Researcher: The target is PrcB C-terminal from Giesbergeria anulus: MQETYVIRSDGEWLVAWQKHEPPTYPKTDRPQIDFSKNMVVGLSLGSGSNGCYRLSIQRVVEEEEEVRVEYIHSMAQAGSICTQAIVALTDFVVVNKSEKRVTFSQIGS

The starting binder is a nanobody, numbered sequentially along its chain: QVQLQESGGGLVQPGGSLRLSCAASGSLTSDNTMGWYRQTPGNQRELVATISSGGSTNYADSLKGRFTISRENAENTVYLQMNSLKPEDTAIYYCKYTDFLGPGFSLHYWGQGTQVTVSS

In silico complex, binder last:
């Protein structure tokens, strides 16, 4: 299941980080972000992802009434060889702070 | 937090050359990828070239041979050398910085863009 994120505070960023933080050793520190000037937008495929899927935010555009997040979500063609490792596919982008509503639009693959 | 500053765009004649620069500053990581993307009005942002912190490069097939990406790790700066420019290379060129925070987890930063115009 696909999840979308509009993160406008460090508290919201902490919640998203704790849910998706990578299983590294030593643990990766949570990136510090100045939410007085910025926000984070993101997408996640949830659990059980593998190397056959591609999820990538292509552009974040501030329009008159909204901020539009454009992304690609695609699967490798039949017959492709894919990594079978369990990978959480997430994609987050730091952008200028905006109080406008944020929409997510899938675009071409 | 990472900040990106692009420079080097401008007006150039067909067949000419430009060199774009993008300097990264702030809370930089050792495992990252920097790159260049370009966009024309009404179209999707298109990959131009990327270069990892280890020096591995990737180019859009159509631009291979005319454009060269390089980076100076000591200055956290990536360069795009654009030769044999054509009118269809006219676009806004964006710098991108990608932190690899772990398997399947990335955080991206984009620059504001620099205009490149190829016109006779």
């Amino acid at each position: 299941m696909q999840e979308t994120y509009v993160i406008r505070s460090d508290g919201e960023w902490l919640v998203a980080w704790q849910k998706h933080e990578p299983p590294t050793y030593p643990k990766t520190d949570r990136p510090q972000i100045d939410f007085s000037k910025n926000m984070v937008v993101g997408l996640s495929l949830g659990s059980g992802s593998n190397g056959c899927y591609r999820l990538s935010i292509q552009r974040v555009v501030e329009e008159e009434e909204e901020v539009r997040v454009e992304y690609i979500h695609s699967m490798a063609q039949a017959g492709s060889i894919c990594t079978q490792a369990i990978v959480a596919l997430t994609d987050f982008v730091v952008v200028n702070k905006s109080e406008k509503r944020v929409t997510f639009s899938q675009i071409g693959s | 937090q990472v900040q990106l500053q692009e420079s080097g765009g401008g007006l150039v004649q067909p067949g000419g050359s430009l060199r774009l620069s993008c300097a990264a500053s702030g809370s930089l990581t050792s495992d990252n990828t920097m790159g260049w993307y370009r966009q024309t009005p009404g179209n999707q942002r298109e990959l131009v070239a990327t270069i990892s912190s280890g020096g591995s490069t990737n180019y859009a097939d159509s631009l291979k041979g005319r454009f060269t990406i390089s980076r100076e790790n000591a200055e956290n700066t990536v360069y795009l050398q654009m030769n044999s420019l054509k009118p269809e290379d006219t676009a806004i060129y964006y710098c991108k910085y990608t932190d690899f925070l772990g398997p399947g987890f990335s955080l991206h930063y984009w620059g504001q863009g620099t205009q490149v115009t190829v016109s006779s």

Modeller: All structures and binding outcomes here are computed, not measured.

Researcher: I'm thinking about H108W in the binder's CDR3 loop. Worth it?

Modeller: Probably not; binding is predicted to fall. H108 lies along a target strand, hydrogen-bonding backbone to backbone with F92 and V94. It also bonds to the target's D91 and rests against V93. With tryptophan, no reliable bound arrangement emerges, perhaps because the larger ring crowds this pairing. H108 stays.

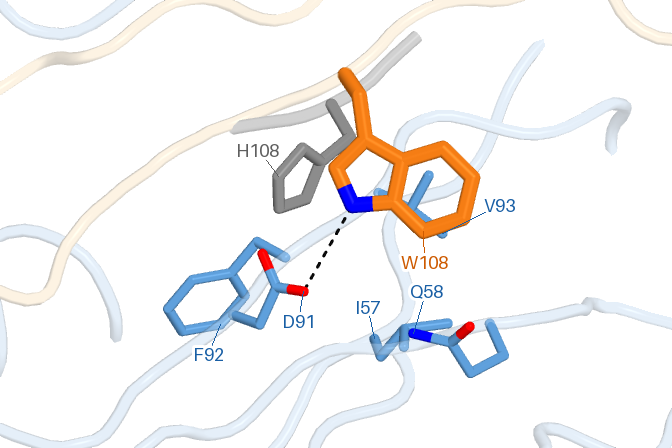
H108W near target I57, Q58 and D91 to V93, with the old side chain gray, the new orange and target residues blue. Throughout, dashed lines are the polar contacts of just the one model drawn; a bond that most other predictions lack is treated as absent in the text.

Researcher: Is L101Y/S106T/H108L expected to keep, gain or lose binding?

Modeller: Likely to lose a great deal. In the starting binder, L101 nestles against target W17, T28 and P31, while S106 pairs with the backbone of target F92. The variant cannot be placed with confidence, and no single change can be blamed. The start remains the running best.

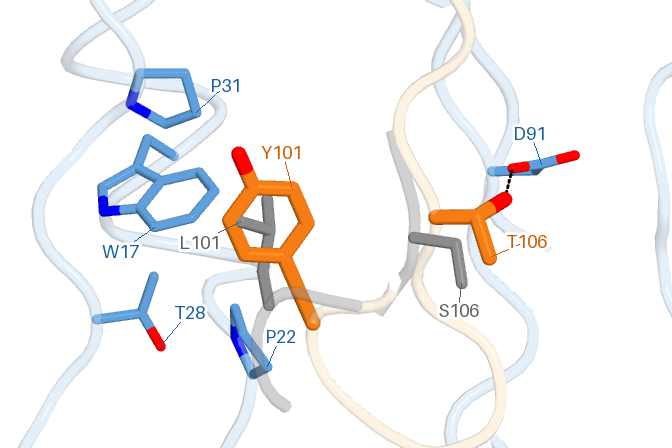
L101Y and S106T beside target W17, P22, T28, P31 and D91.

Researcher: How does H108S change binding?

Modeller: It boosts predicted binding. Serine keeps the backbone bonds to target F92 and V94 but gives up the D91 and V93 contacts. The binder's S106 now bonds to target D91 and the T90 backbone, although its G104 loses a bond to T90. A small side chain may let the strands settle together. H108S is carried forward.

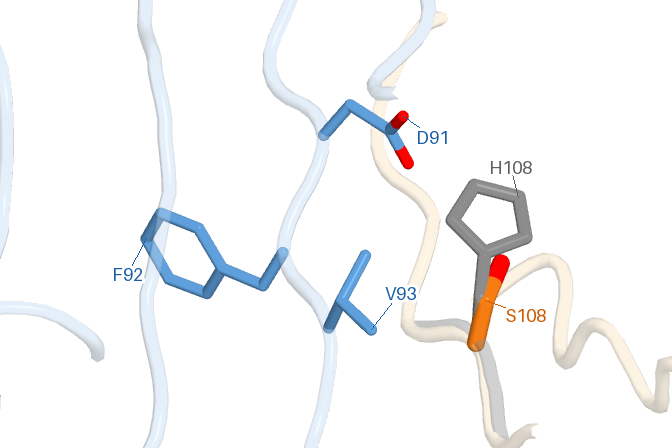
H108S beside target D91, F92 and V93.

Researcher: Is complex formation favoured or disfavoured by L101M/G102N/S108Y?

Modeller: Strongly disfavoured, in the prediction. Binder G102 only grazes target P22, whereas L101 and S108 are well engaged. The variant has no dependable placement. A large ring at 108 echoes the tryptophan trial, but the other changes could also contribute. None is kept.

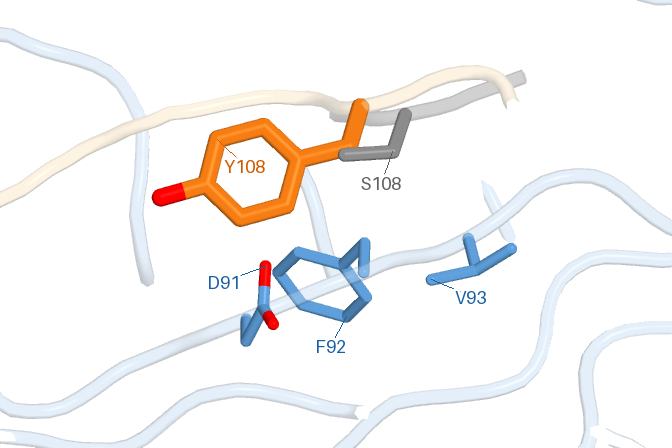
S108Y beside target D91, F92 and V93.

Researcher: Tell me plainly whether L101S/G102I/L107N helps or harms.

Modeller: It harms predicted binding badly, and is dropped. Binder L107 covers the target's hydrophobic P31, F92 and V94, and L101 lies against its W17. Making both leucines polar plausibly leaves that surface poorly matched, though the new contacts are too uncertain to describe.

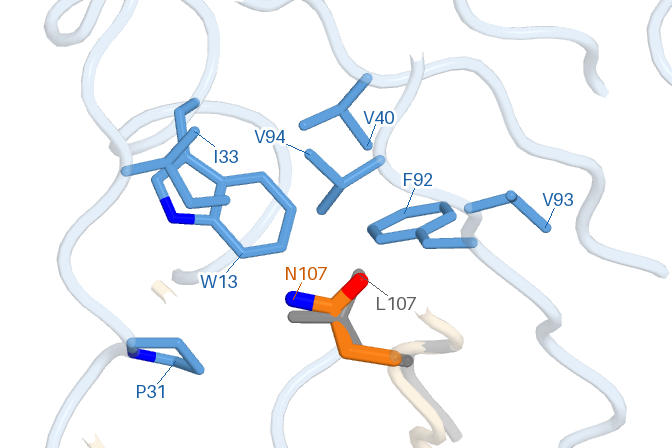
L107N laid onto the earlier design's pose, among target W13, P31, I33, V40 and F92 to V94.

Researcher: Is F100H/L101V/S106L worth trying?

Modeller: Probably, yes. A gain is predicted. V101 retains target W17 and P31, exchanging T28 for P22. L106 keeps the backbone bonds to target T90 and F92 but loses the D91 bond. Neither residue at 100 makes lasting contact. Binder F105 trades target T90 for W13, G104 regains its bond to T90, and Q1 loses one to target Q32. Compact valine may fit better, but this trial cannot isolate it. All three changes enter the running best.

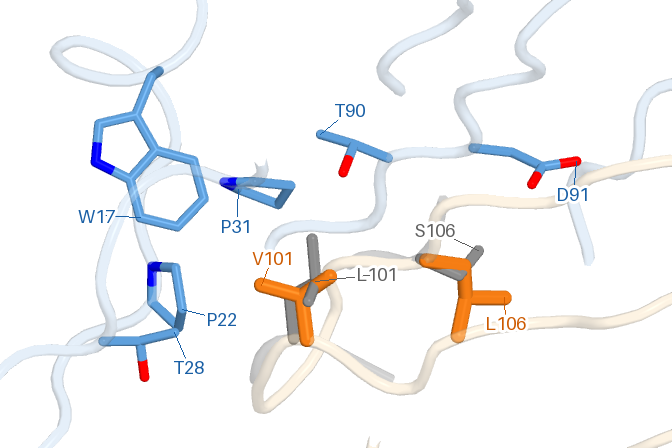
L101V and S106L with target W17, P22, T28, P31, T90 and D91.

Researcher: Should P103D keep, gain or lose binding?

Modeller: It is likely to lose binding, so proline stays. P103 merely brushes target P22, T24 and A88, and aspartate brushes only A88. Binder V101 gains target T28, while F105 loses target W13. Proline's rigidity may help shape the loop; its own faint contacts explain little.

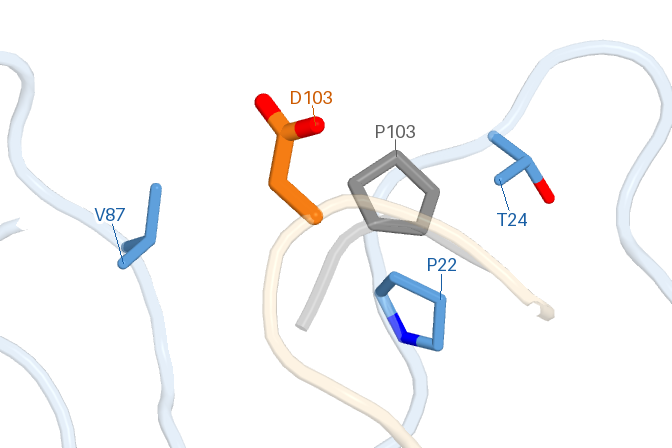
P103D near target P22, T24 and V87.

Researcher: Briefly, what does V101I/P103G/L106I do?

Modeller: It erodes predicted binding. I101 reaches target T28 instead of P31, and G103 remains peripheral. I106 touches target A88 but loses the backbone bond to T90. Weaker strand pairing or a floppier loop could be responsible. The running best stands.

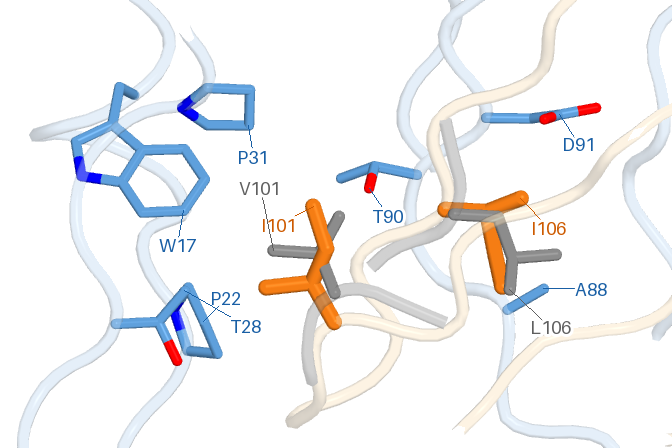
V101I and L106I with target W17, P22, T28, P31, A88, T90 and D91.

Researcher: Does P103Y/G104S/F105Y favour or disfavour the complex?

Modeller: It is predicted to disfavour it strongly, and is set aside. Binder G104 bonds through its backbone to target T90, and F105 sits among target W13, W17, H20, P22 and F92. An added hydroxyl might suit that largely aromatic pocket poorly, but there is no trustworthy variant structure to show it.

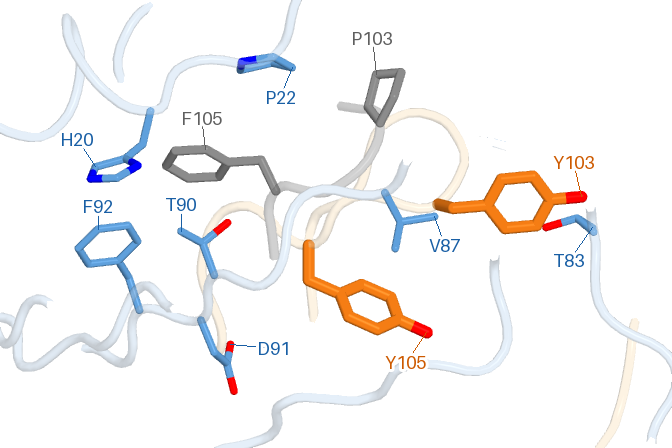
F105Y and P103Y near target H20, P22, T83, V87 and T90 to F92.

Researcher: Does V101L/G104K/F105Y help or harm?

Modeller: It harms predicted binding severely. V101's contacts with target W17, P22 and P31 are at stake, along with the T90 pairing and the aromatic pocket, and no convincing complex emerges. Tyrosine at 105 again comes with loss of glycine at 104, so their effects cannot be separated. Nothing carries forward.

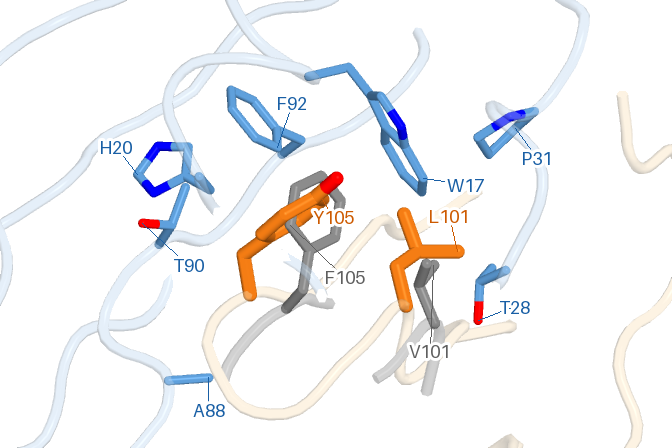
F105Y and V101L with target W17, H20, T28, P31, A88, T90 and F92.

Researcher: What about G102R/G104N/F105W? Worth it?

Modeller: Probably not; weaker binding is predicted. R102 bonds to the target's W17 backbone and lies against W17, E21 and P22. N104 touches target A88 and keeps the T90 backbone pairing, but loses the other T90 bond. W105 exchanges target P22 for T90, and V101 also loses P22. The added contacts may not repay the disturbed packing. The running best is unchanged.

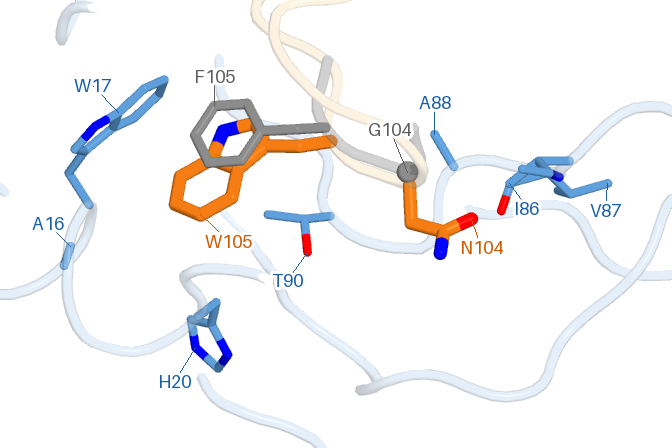
F105W and G104N near target A16, W17, H20, I86 to A88 and T90.

Researcher: Would P103L/F105L/L107N keep, gain or lose binding?

Modeller: It is likely to lose heavily, and is not kept. Binder F105 and L107 both lean on target W13 and F92. Removing the ring from one and making the other polar could undermine this shared hydrophobic core, although the variant's position is unresolved.

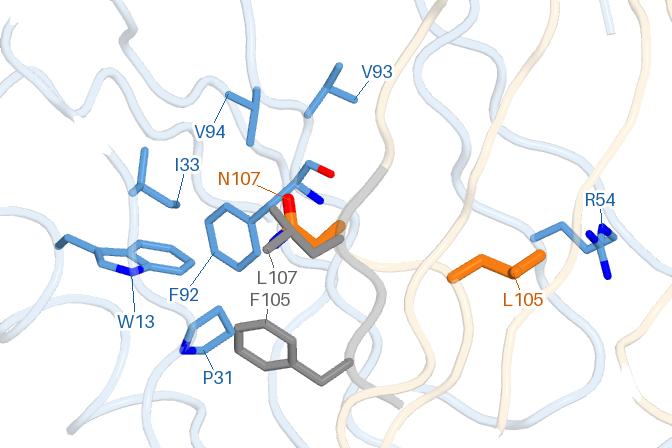
F105L and L107N laid onto the earlier design's pose, near target W13, P31, I33, R54 and F92 to V94.

Researcher: How does G104Y/F105V/Y109W affect binding?

Modeller: It weakens predicted binding. Y104 gains contacts with target I86 and L89, and W109 rests on target V94 as tyrosine did. V105 touches target H20, T90 and F92 but no longer reaches W13, W17 or P22. An underfilled pocket may outweigh the gains. These changes are dropped.

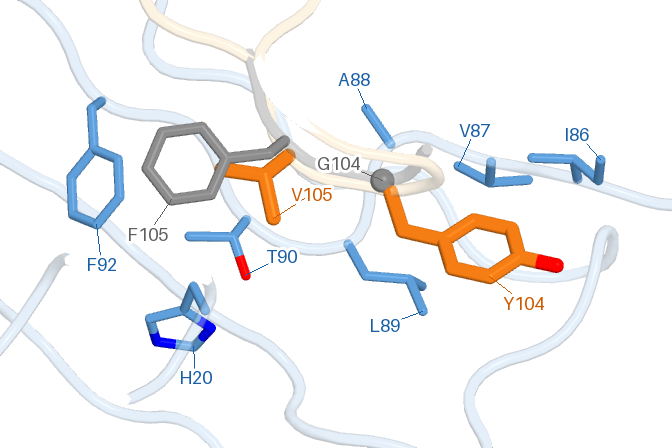
F105V and G104Y with target H20, I86 to T90 and F92.

Researcher: Is the complex favoured or disfavoured by V101N/G104L/F105T?

Modeller: Sharply disfavoured, by prediction, so the running best holds. No clear binding geometry appears. Binder V101 and F105 both cover target W17 and P22, which small polar residues would probably do poorly. Replacing G104 may also strain the loop.

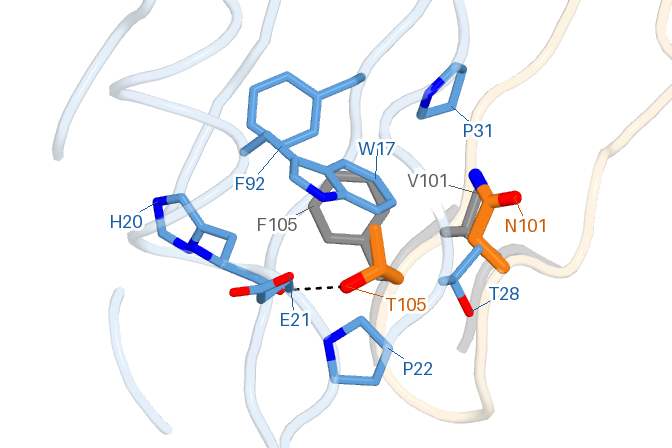
F105T and V101N near target W17, H20 to P22, T28, P31 and F92.

Researcher: Plainly, does L106M/S108V/Y109I help or harm?

Modeller: It is expected to do great harm, and is discarded. Binder L106 and S108 pair with the target backbone at T90, F92 and V94, and Y109 leans on V94. The variant cannot be positioned reliably, so the cause is unclear. Even valine may be too bulky or nonpolar at 108.

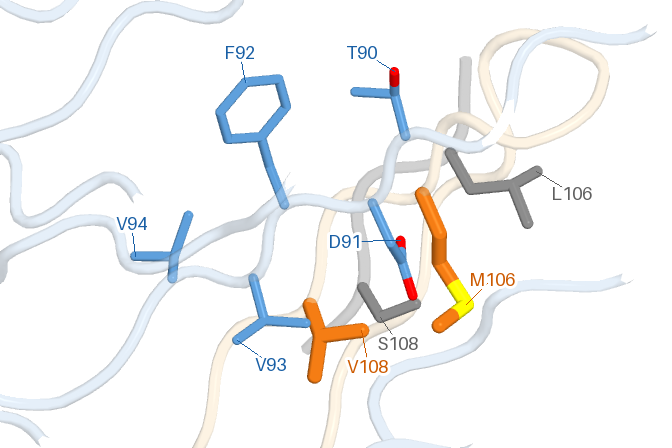
S108V and L106M along target T90 to V94.

Researcher: I'm considering T29L/P103D/L106S. Worth it?

Modeller: Probably, yes; binding is predicted to improve. In CDR1, T29 has no stable contact, whereas leucine reaches target T28. D103 stays peripheral, and S106 keeps the backbone bonds to target T90 and F92. Binder V101 gains target T28, F105 swaps target W13 for T90, and G104 loses a T90 bond. In the framework, N43 gains a bond to target R59 while Q44 leaves target I107.

P103D alone was unfavourable, so T29L, L106S or the combination presumably supplies the gain. All three join the running best.

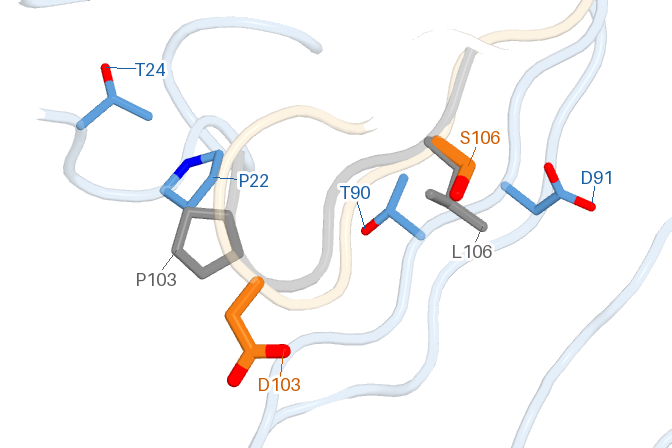
L106S and P103D with target P22, T24, T90 and D91.

Researcher: Is V101L now expected to keep, gain or lose binding?

Modeller: Likely to lose a lot. Valine contacts target W17, P22 and T28. Leucine keeps W17, touches P31 and bonds through its backbone to T28, but leaves P22. Binder F105 also shifts from target P22 to E21, and S106 loses its backbone bond to target T90. The longer side chain seems to displace its neighbours, so valine stays.

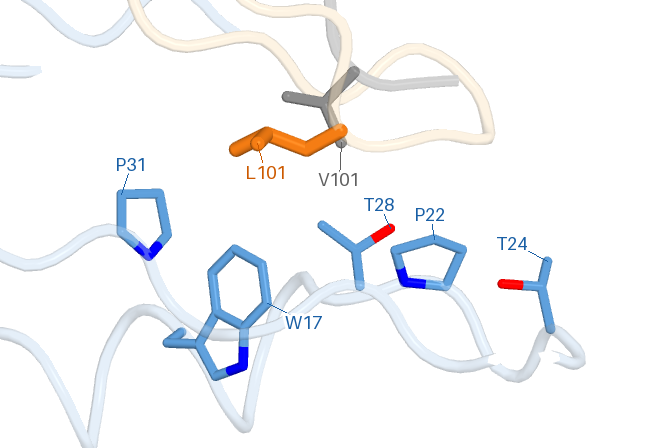
V101L among target W17, P22, T24, T28 and P31.

Researcher: Which design is best overall?

Modeller: The one carrying T29L/F100H/L101V/P103D/H108S, predicted to bind far better than the start: QVQLQESGGGLVQPGGSLRLSCAASGSLLSDNTMGWYRQTPGNQRELVATISSGGSTNYADSLKGRFTISRENAENTVYLQMNSLKPEDTAIYYCKYTDHVGDGFSLSYWGQGTQVTVSS

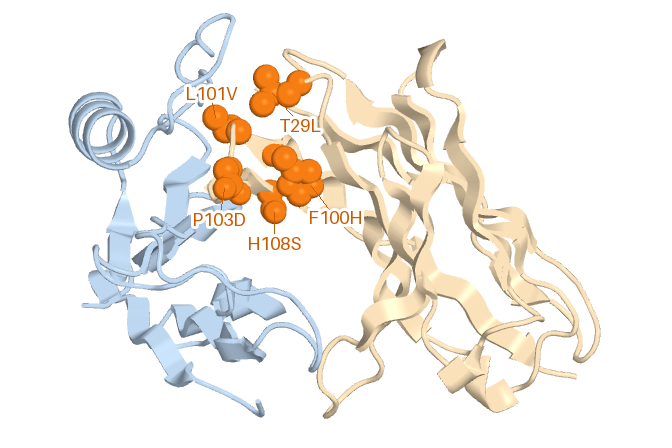
The final complex, with the target pale blue, the binder pale orange and side chains that differ from the start as orange spheres.

Researcher: What does this target want from a binder?

Modeller: The predictions favour a CDR3 whose backbone at 104, 106 and 108 pairs with target T90, F92 and V94. Small serine suits 108, while serine and leucine both preserve the pairing at 106. Hydrophobic side chains complete the interface: compact V101 against target W17 and P22, F105 among target W17, H20 and F92, and L107 and Y109 over target V94. Leucine at 29 may add useful contact with target T28.

They argue against tryptophan at 108, probably other bulky residues there too, and leucine in place of valine at 101. Replacing G104 or F105, or making 101 or 107 polar, also looks unfavourable, though those changes appear only in combinations. Extra contacts seem to be worth little if they disturb the strand pairing or the packing beside it.